Engineer: The binder covers a patch of strands and loops on an arthropod Natterin-3-like protein, where charged, polar and hydrophobic side chains lie close together.

The target sequence is: MADFYYDTQGEFWQWFPTSDGYLPENAVIGGEDINGEPLFVGRAIQAGDTIPGKVVPSHGVCYVSYGGREHAHREYQVLVSNRELKWKKAKEGKVKKRAIPAGLCEDGELLFVGRAFHDNSLVIGKVHPSHGVLYFPFGGQEHHTSVYEILRYKKH

The starting design, an 87-residue minibinder, is: SRKGIIMTLRKIIDTLAAIAFALTDILMYLQKKGREIRAKGEKGKKELKIVQATFKFVMKPYKFYHDKGFAVEAKLKKEEALYKAEQ

Folding the sequences together gives this model.
Amino acid sequence: MADFYYDTQGEFWQWFPTSDGYLPENAVIGGEDINGEPLFVGRAIQAGDTIPGKVVPSHGVCYVSYGGREHAHREYQVLVSNRELKWKKAKEGKVKKRAIPAGLCEDGELLFVGRAFHDNSLVIGKVHPSHGVLYFPFGGQEHHTSVYEILRYKKH
Amino acid sequence: SRKGIIMTLRKIIDTLAAIAFALTDILMYLQKKGREIRAKGEKGKKELKIVQATFKFVMKPYKFYHDKGFAVEAKLKKEEALYKAEQ
Repeated sequence: MADFYYDTQGEFWQWFPTSDGYLPENAVIGGEDINGEPLFVGRAIQAGDTIPGKVVPSHGVCYVSYGGREHAHREYQVLVSNRELKWKKAKEGKVKKRAIPAGLCEDGELLFVGRAFHDNSLVIGKVHPSHGVLYFPFGGQEHHTSVYEILRYKKH
Repeated sequence: SRKGIIMTLRKIIDTLAAIAFALTDILMYLQKKGREIRAKGEKGKKELKIVQATFKFVMKPYKFYHDKGFAVEAKLKKEEALYKAEQ
């Protein structure tokens, strides 16, 4: 199995390799599942893309969305941070300054961490700037919205 | 003019997004209340049902403005393509 190497590390955040629902100290919460379970910011490789999505601890997987479908990964990376990160309102694929770089498409476009409400969940997914949307995994499917929040780090 | 139509559609999209963002703030608040009530266990069960019902009620206009925004975005993309072709 090829390791995915993608330098999207920051001064106080990093993408930590883990599996099976394990969550290191300072794992970043980004959402909430239907029954109130916290969802953590994660990412996995799907079809050659490095894709941010949702870690669901009780399922032991990170879900990412690709090609109209939700994909479960037992091996993934989780975002950890020593400092508070911020969620900012954004729309139409717009990427705010200091957005956490989280993914990379095969064509070289960067993906960013976003979230939006869907049904009774606050769902984490991938901001795809050229497509003008946040894509997110829910219920086996890939959904999209042009109104979302994007994850940023603070400036001093 | 086509440029005028584009500007109007942009304003409509921005307004629909602002409404959806305002509803997002309400949904975030309800989610926070839900977490607090869940911590009470059985004592909070009745309150939790009320918060969950309120959340579903707010989700309806949120989805409406979200879907409306997508429809207007599709129209804007068409108008922008025609404007480009006219240049």

Analyst: Two binder helices face that patch. Every structure and binding effect here comes from computation, with nothing measured. Each round makes replacements in the working design, meaning the best binder so far.

Engineer: Is binding lower or higher after changing phenylalanine 55 to tyrosine?

Analyst: Far lower, by prediction. Phe55, on the second helix, rests against the target's Phe117 and Asn120. Tyrosine adds only a hydroxyl, yet the variant cannot be placed reliably on the target. Perhaps that group lacks room or a partner. Phe55 stays.

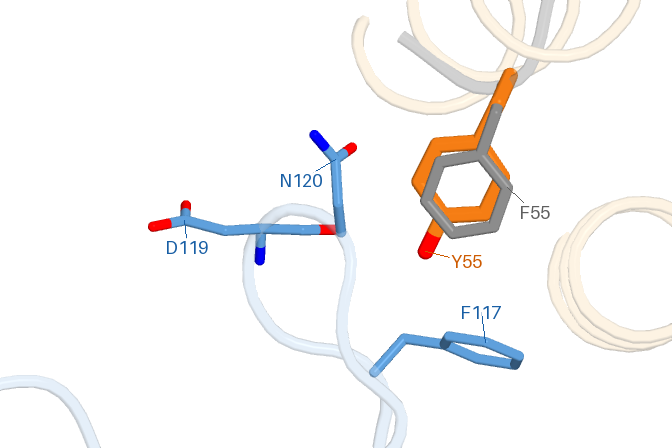
Phenylalanine 55 to tyrosine, overlaid on the earlier pose, with the old side chain gray, the new one orange, and target Phe117, Asp119 and Asn120 blue. The close-ups each come from a single predicted structure, whose polar contacts are dashed; the text counts only contacts that most of the models share.

Engineer: Suppose someone changes aspartate 25 to tyrosine and glutamine 31 to asparagine. Would that be an upgrade?

Analyst: No, a large predicted downgrade. On the first helix, Asp25 forms a salt bridge with target Lys89, while Gln31 lies against target Glu32 and Phe117. One replacement removes a charge and the other shortens a side chain. No dependable pose emerges, and the blame cannot be divided. Neither is kept.

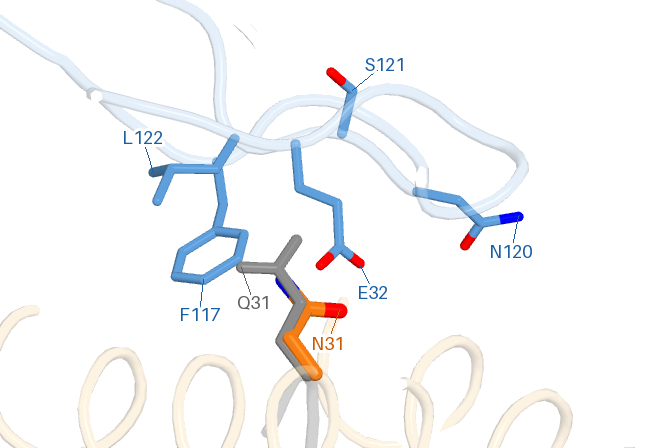
Glutamine 31 to asparagine, overlaid on the earlier pose, with target Glu32, Phe117 and Leu122.

Engineer: Is phenylalanine 70 to glutamate harmful or helpful?

Analyst: Very helpful, the predictions suggest. Phe70, on the second helix, leans on target His144 and Ser146. Glutamate instead hydrogen-bonds to both the backbone and side chain of Ser146, so this polar spot probably suits an acceptor better than a ring. Although binder Met59 loses its packing against target Asp119, Glu70 enters the working design.

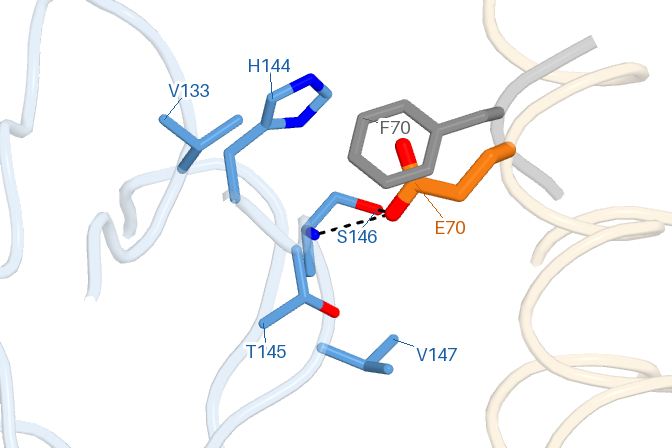
Phenylalanine 70 to glutamate, with target His144, Thr145 and Ser146.

Engineer: Tell me whether lysine 56 to asparagine leaves binding better or worse than in the working design.

Analyst: Worse, as modelled. Lys56, on the second helix, only grazes target Asn120, and asparagine hydrogen-bonds to it. Binder Met59 and Glu70 gain packing, but binder Glu73 loses its hydrogen bond to target Ser146. That loss may outweigh the gains, though the contacts do not settle it. Lys56 remains.

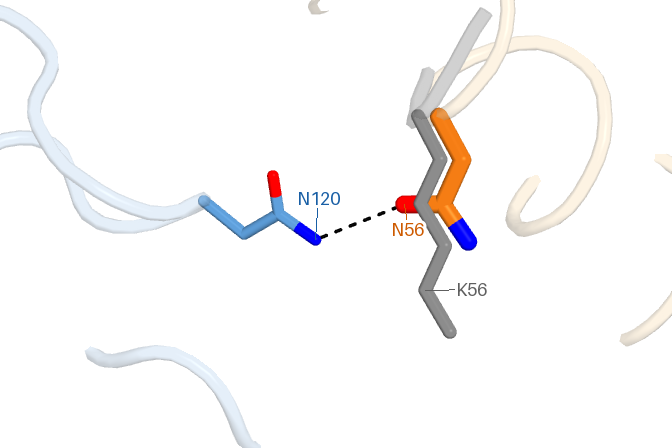
Lysine 56 to asparagine, with target Asn120.

Engineer: Is the lysine 56 to serine variant an upgrade or a downgrade?

Analyst: Neither; a sideways move in predicted binding, and it is not kept. Serine also turns the glancing contact with target Asn120 into a hydrogen bond. Since neither variant benefits, that bond may be worth little more than the bonds to water it replaces.

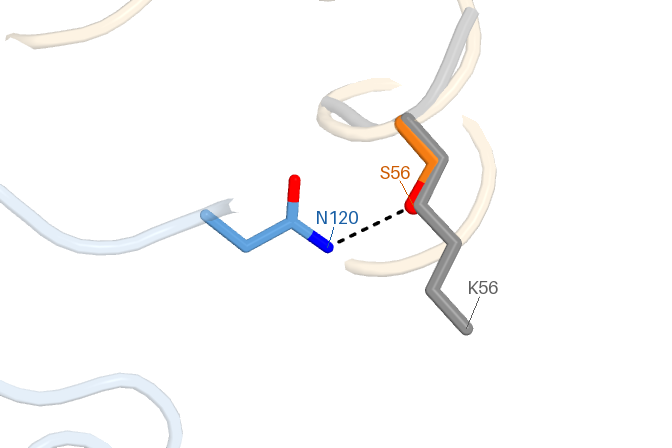
Lysine 56 to serine, with target Asn120.

Engineer: Does changing aspartate 14 to valine and lysine 56 to isoleucine weaken the interaction?

Analyst: Yes, the computed interaction weakens greatly, so both are dropped. Asp14, on the first helix, sits near target Glu92 and forms a salt bridge with target Lys91, which valine hardly reaches. Ile56 skims target Asn120 just as lysine does. The lost bridge is the likelier cause, but the pair cannot establish that.

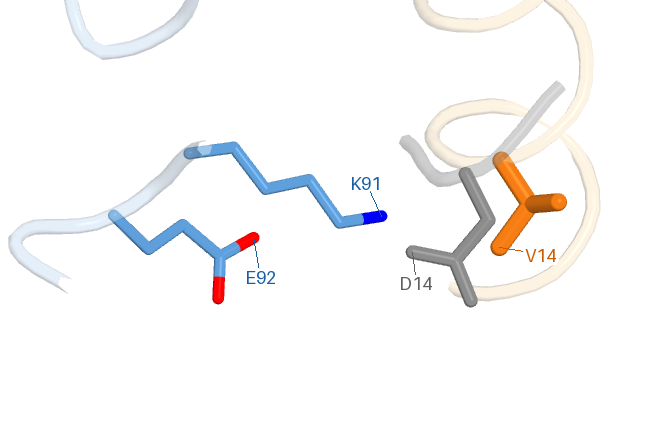
Aspartate 14 to valine, with target Lys91 and Glu92.

Engineer: Is binding lower or higher after changing aspartate 25 to alanine?

Analyst: Predicted binding is much lower. Alanine gives up the salt bridge to target Lys89 and makes no lasting contact in return. With only one replacement involved, this is clearer evidence that the charge pair matters. Asp25 stays.

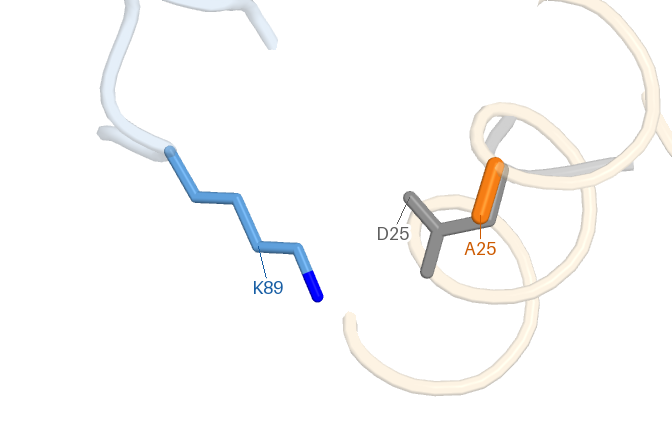
Aspartate 25 to alanine, with target Lys89.

Engineer: Suppose someone changes phenylalanine 21 to aspartate. Is that an upgrade?

Analyst: No, a steep downgrade in the predictions. Phe21, on the first helix, nestles against target Lys89 and Val147, while the variant has no trustworthy bound arrangement. A nearby lysine might seem to invite an acid, but its long hydrocarbon stem and the valine probably favor a broad nonpolar partner. Phe21 is retained.

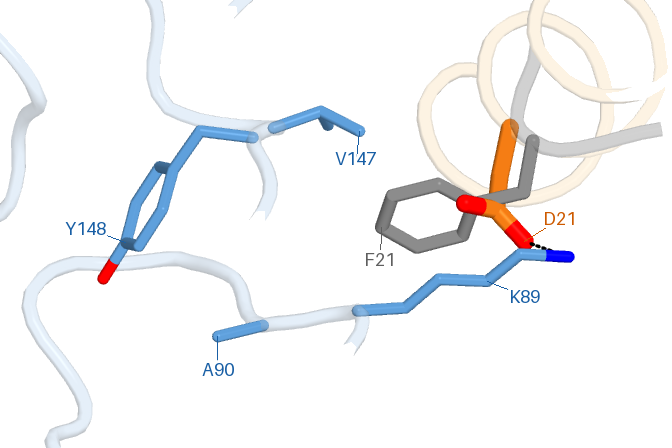
Phenylalanine 21 to aspartate, with target Lys89, Ala90 and Val147.

Engineer: Is phenylalanine 55 to glutamate harmful or helpful?

Analyst: Harmful to predicted binding, so it is set aside. Glutamate loses the ring's contact with target Phe117 and only brushes Asn120, against which binder Met59 now settles. Lost nonpolar packing is a plausible cause. The contacts do not explain why the more conservative tyrosine suffers the larger setback.

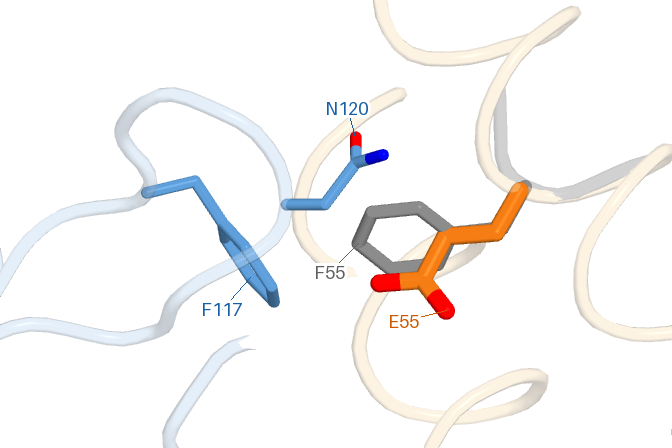
Phenylalanine 55 to glutamate, with target Phe117 and Asn120.

Engineer: Tell me whether leucine 27 to valine leaves binding better or worse.

Analyst: Far worse, as computed. Leu27, on the first helix, presses against target Phe117, and with valine the binder's placement becomes uncertain. Valine is still hydrophobic, but it is shorter and less suited to helices, so reach or helix stability may suffer. Leu27 stays.

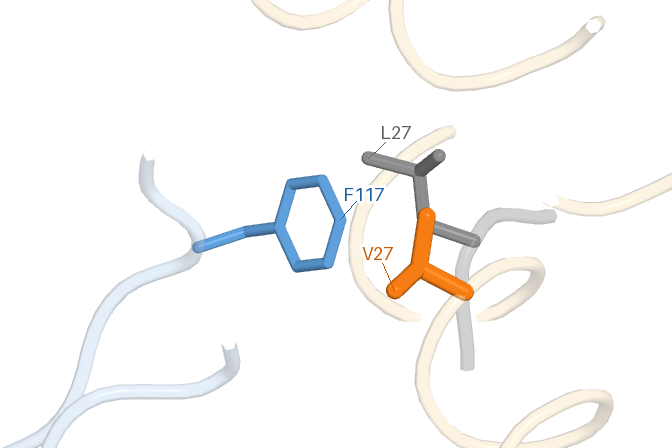
Leucine 27 to valine, with target Phe117.

Engineer: Is the arginine 10 to threonine variant an upgrade or a downgrade?

Analyst: A large predicted downgrade. Arg10, on the first helix, forms a salt bridge with target Glu92 despite the like charge of neighboring Lys91. Threonine holds no steady contact with the target. The bridge seems worth more than relief from that repulsion, and Arg10 remains.

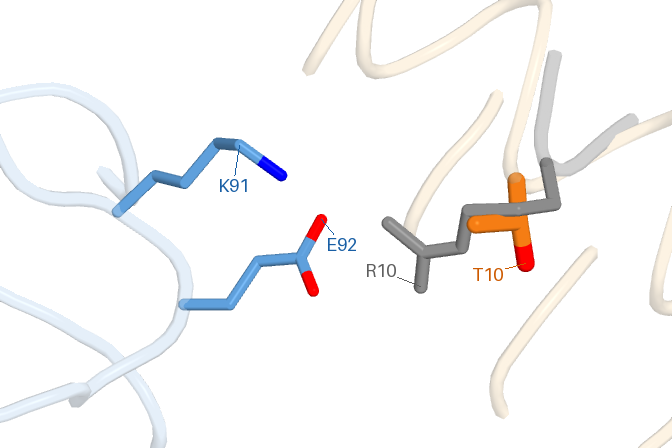
Arginine 10 to threonine, with target Lys91 and Glu92.

Engineer: Does changing arginine 10 to lysine and methionine 59 to tryptophan weaken the interaction?

Analyst: Yes, the modelled interaction weakens sharply. Lys10 keeps the positive charge but loses the bridge to target Glu92. On the second helix, Trp59 lies against target Phe117, His118 and Asp119, a stretch methionine touches only lightly, while binder His66 loses packing with target Thr145. Either the missing arginine or the added bulk could be responsible. Neither replacement is kept.

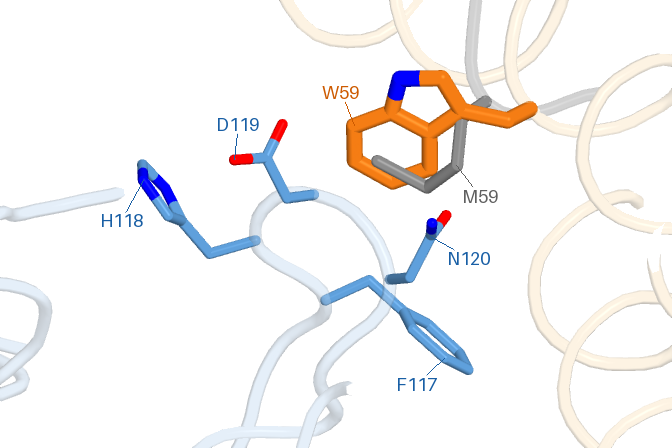
Methionine 59 to tryptophan, with target Phe117, His118 and Asp119.

Engineer: Is binding lower or higher after changing threonine 24 to tyrosine?

Analyst: Lower, by prediction. Thr24, on the first helix, sits against target Phe117. Tyrosine keeps that contact, reaches target Ala116 and hydrogen-bonds to target Glu149, and binder Arg38 gains a salt bridge with target Glu32. However, binder Tyr62 loses its packing against Phe117, so the new ring may crowd an existing fit. Thr24 stays.

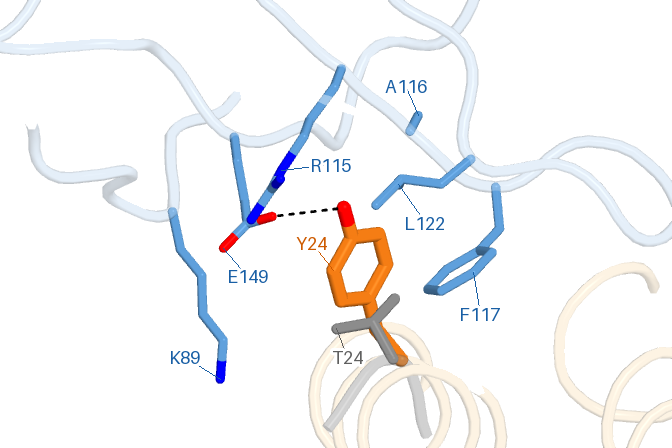
Threonine 24 to tyrosine, with target Ala116, Phe117 and Glu149.

Engineer: Suppose someone changes tyrosine 62 to phenylalanine and glutamate 73 to lysine. Would that be an upgrade?

Analyst: No, more of a wash in predicted binding, and neither is carried forward. Both sit on the second helix, and either ring at 62 meets target Phe117. Glu73 hydrogen-bonds to target Ser146 but lies near the like charge of target Glu92; lysine gives up the bond and rests against Glu92. Those effects may cancel.

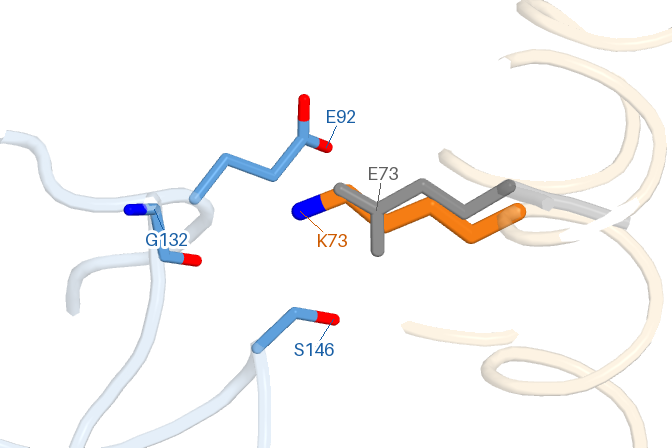
Glutamate 73 to lysine, with target Glu92 and Ser146.

Engineer: Is methionine 28 to leucine harmful or helpful?

Analyst: Helpful, according to the predictions. Met28, on the first helix, contacts target Phe117, Leu122 and Glu149, whereas leucine keeps only Phe117. Binder Thr24 gains packing with target Lys89, and binder Asp25 comes near the like charge of Glu149. These contacts offer no clear explanation, though the less flexible leucine may fit the ring at lower cost. Leu28 joins the working design.

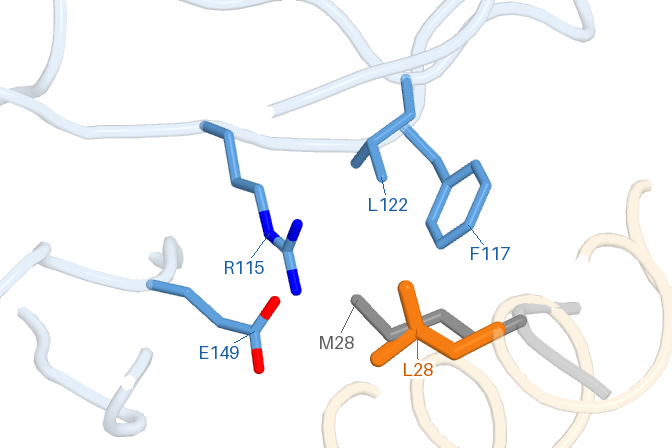
Methionine 28 to leucine, with target Phe117, Leu122 and Glu149.

Engineer: Tell me whether leucine 27 to aspartate leaves binding better or worse than in the working design.

Analyst: Expected binding is far worse, and no reliable pose emerges. Aspartate puts a short, charged side chain where leucine meets target Phe117. Together with the valine result, this suggests that both leucine's shape and its nonpolar character matter. Leu27 is retained.

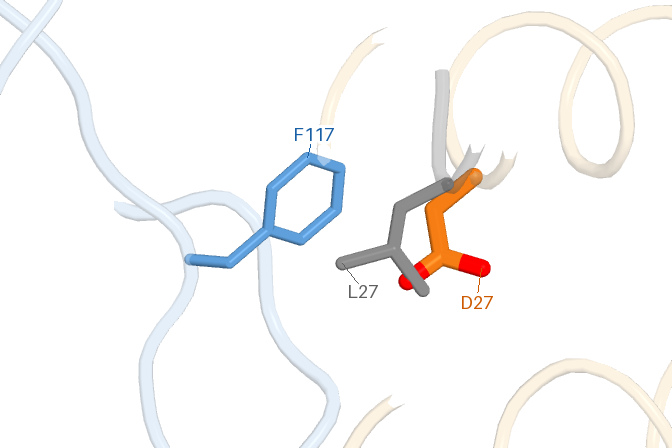
Leucine 27 to aspartate, overlaid on the earlier pose, with target Phe117.

Engineer: Is the variant with isoleucine 13 to tyrosine and glutamate 73 to leucine an upgrade or a downgrade?

Analyst: A predicted upgrade, and both are kept. Ile13, on the first helix, scarcely reaches target Glu92, but tyrosine lies along target Lys91 and Glu92 and hydrogen-bonds to target Ser146. Leu73 surrenders glutamate's bond to Ser146 and trades the like charge beside Glu92 for packing. Tyrosine may take over the hydrogen bond while leucine relieves repulsion, but neither can be credited alone.

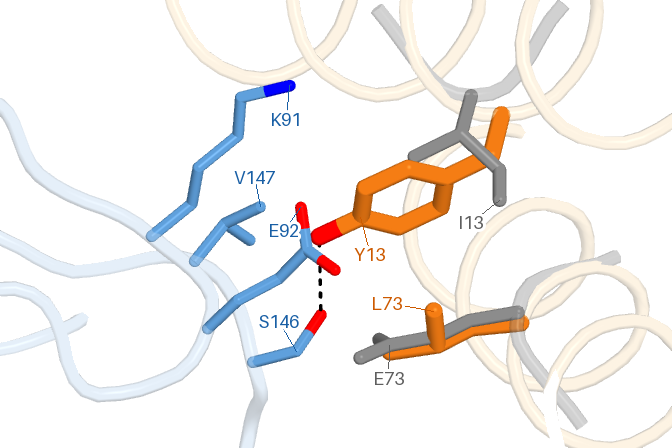
Isoleucine 13 to tyrosine and glutamate 73 to leucine, with target Lys91, Glu92 and Ser146.

Engineer: Which design comes out best overall?

Analyst: The one carrying Tyr13, Leu28, Glu70 and Leu73. It is predicted to bind far better than the start, with a confidently modelled interface.

Its sequence is: SRKGIIMTLRKIYDTLAAIAFALTDILLYLQKKGREIRAKGEKGKKELKIVQATFKFVMKPYKFYHDKGEAVLAKLKKEEALYKAEQ

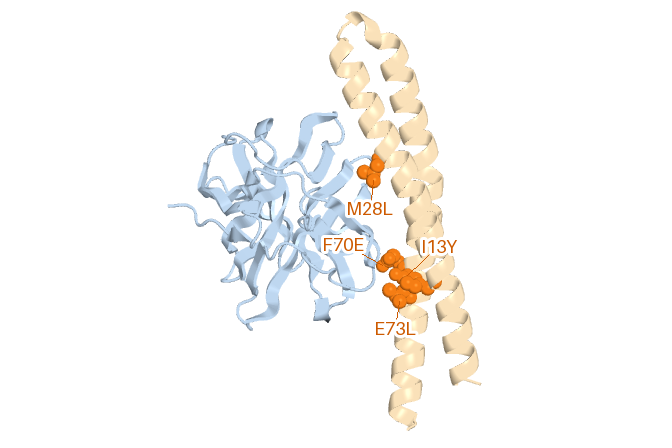
The whole final complex, with the target pale blue, the binder pale orange, and side chains that differ from the start as orange spheres.

Engineer: What does this target want from a binder?

Analyst: The predictions favor a closely fitted, largely nonpolar surround for target Phe117, with leucines at binder positions 27 and 28, phenylalanine at 55 and a compact threonine at 24. They also favor binder Phe21 against target Lys89 and Val147.

Alongside that packing, they favor complementary charges: binder Arg10 with target Glu92, binder Asp25 with target Lys89 and, less certainly, binder Asp14 with target Lys91. Target Ser146 appears best served by hydrogen bonds from binder Glu70, with binder Tyr13 and Leu73 favored as a pair nearby.

They disfavor removing those salt bridges, putting acids at 21, 27 or 55, shortening Leu27, or placing tyrosine at 24 or 55. An added contact is not enough by itself, since new hydrogen bonds from positions 24 and 56 bring no predicted gain.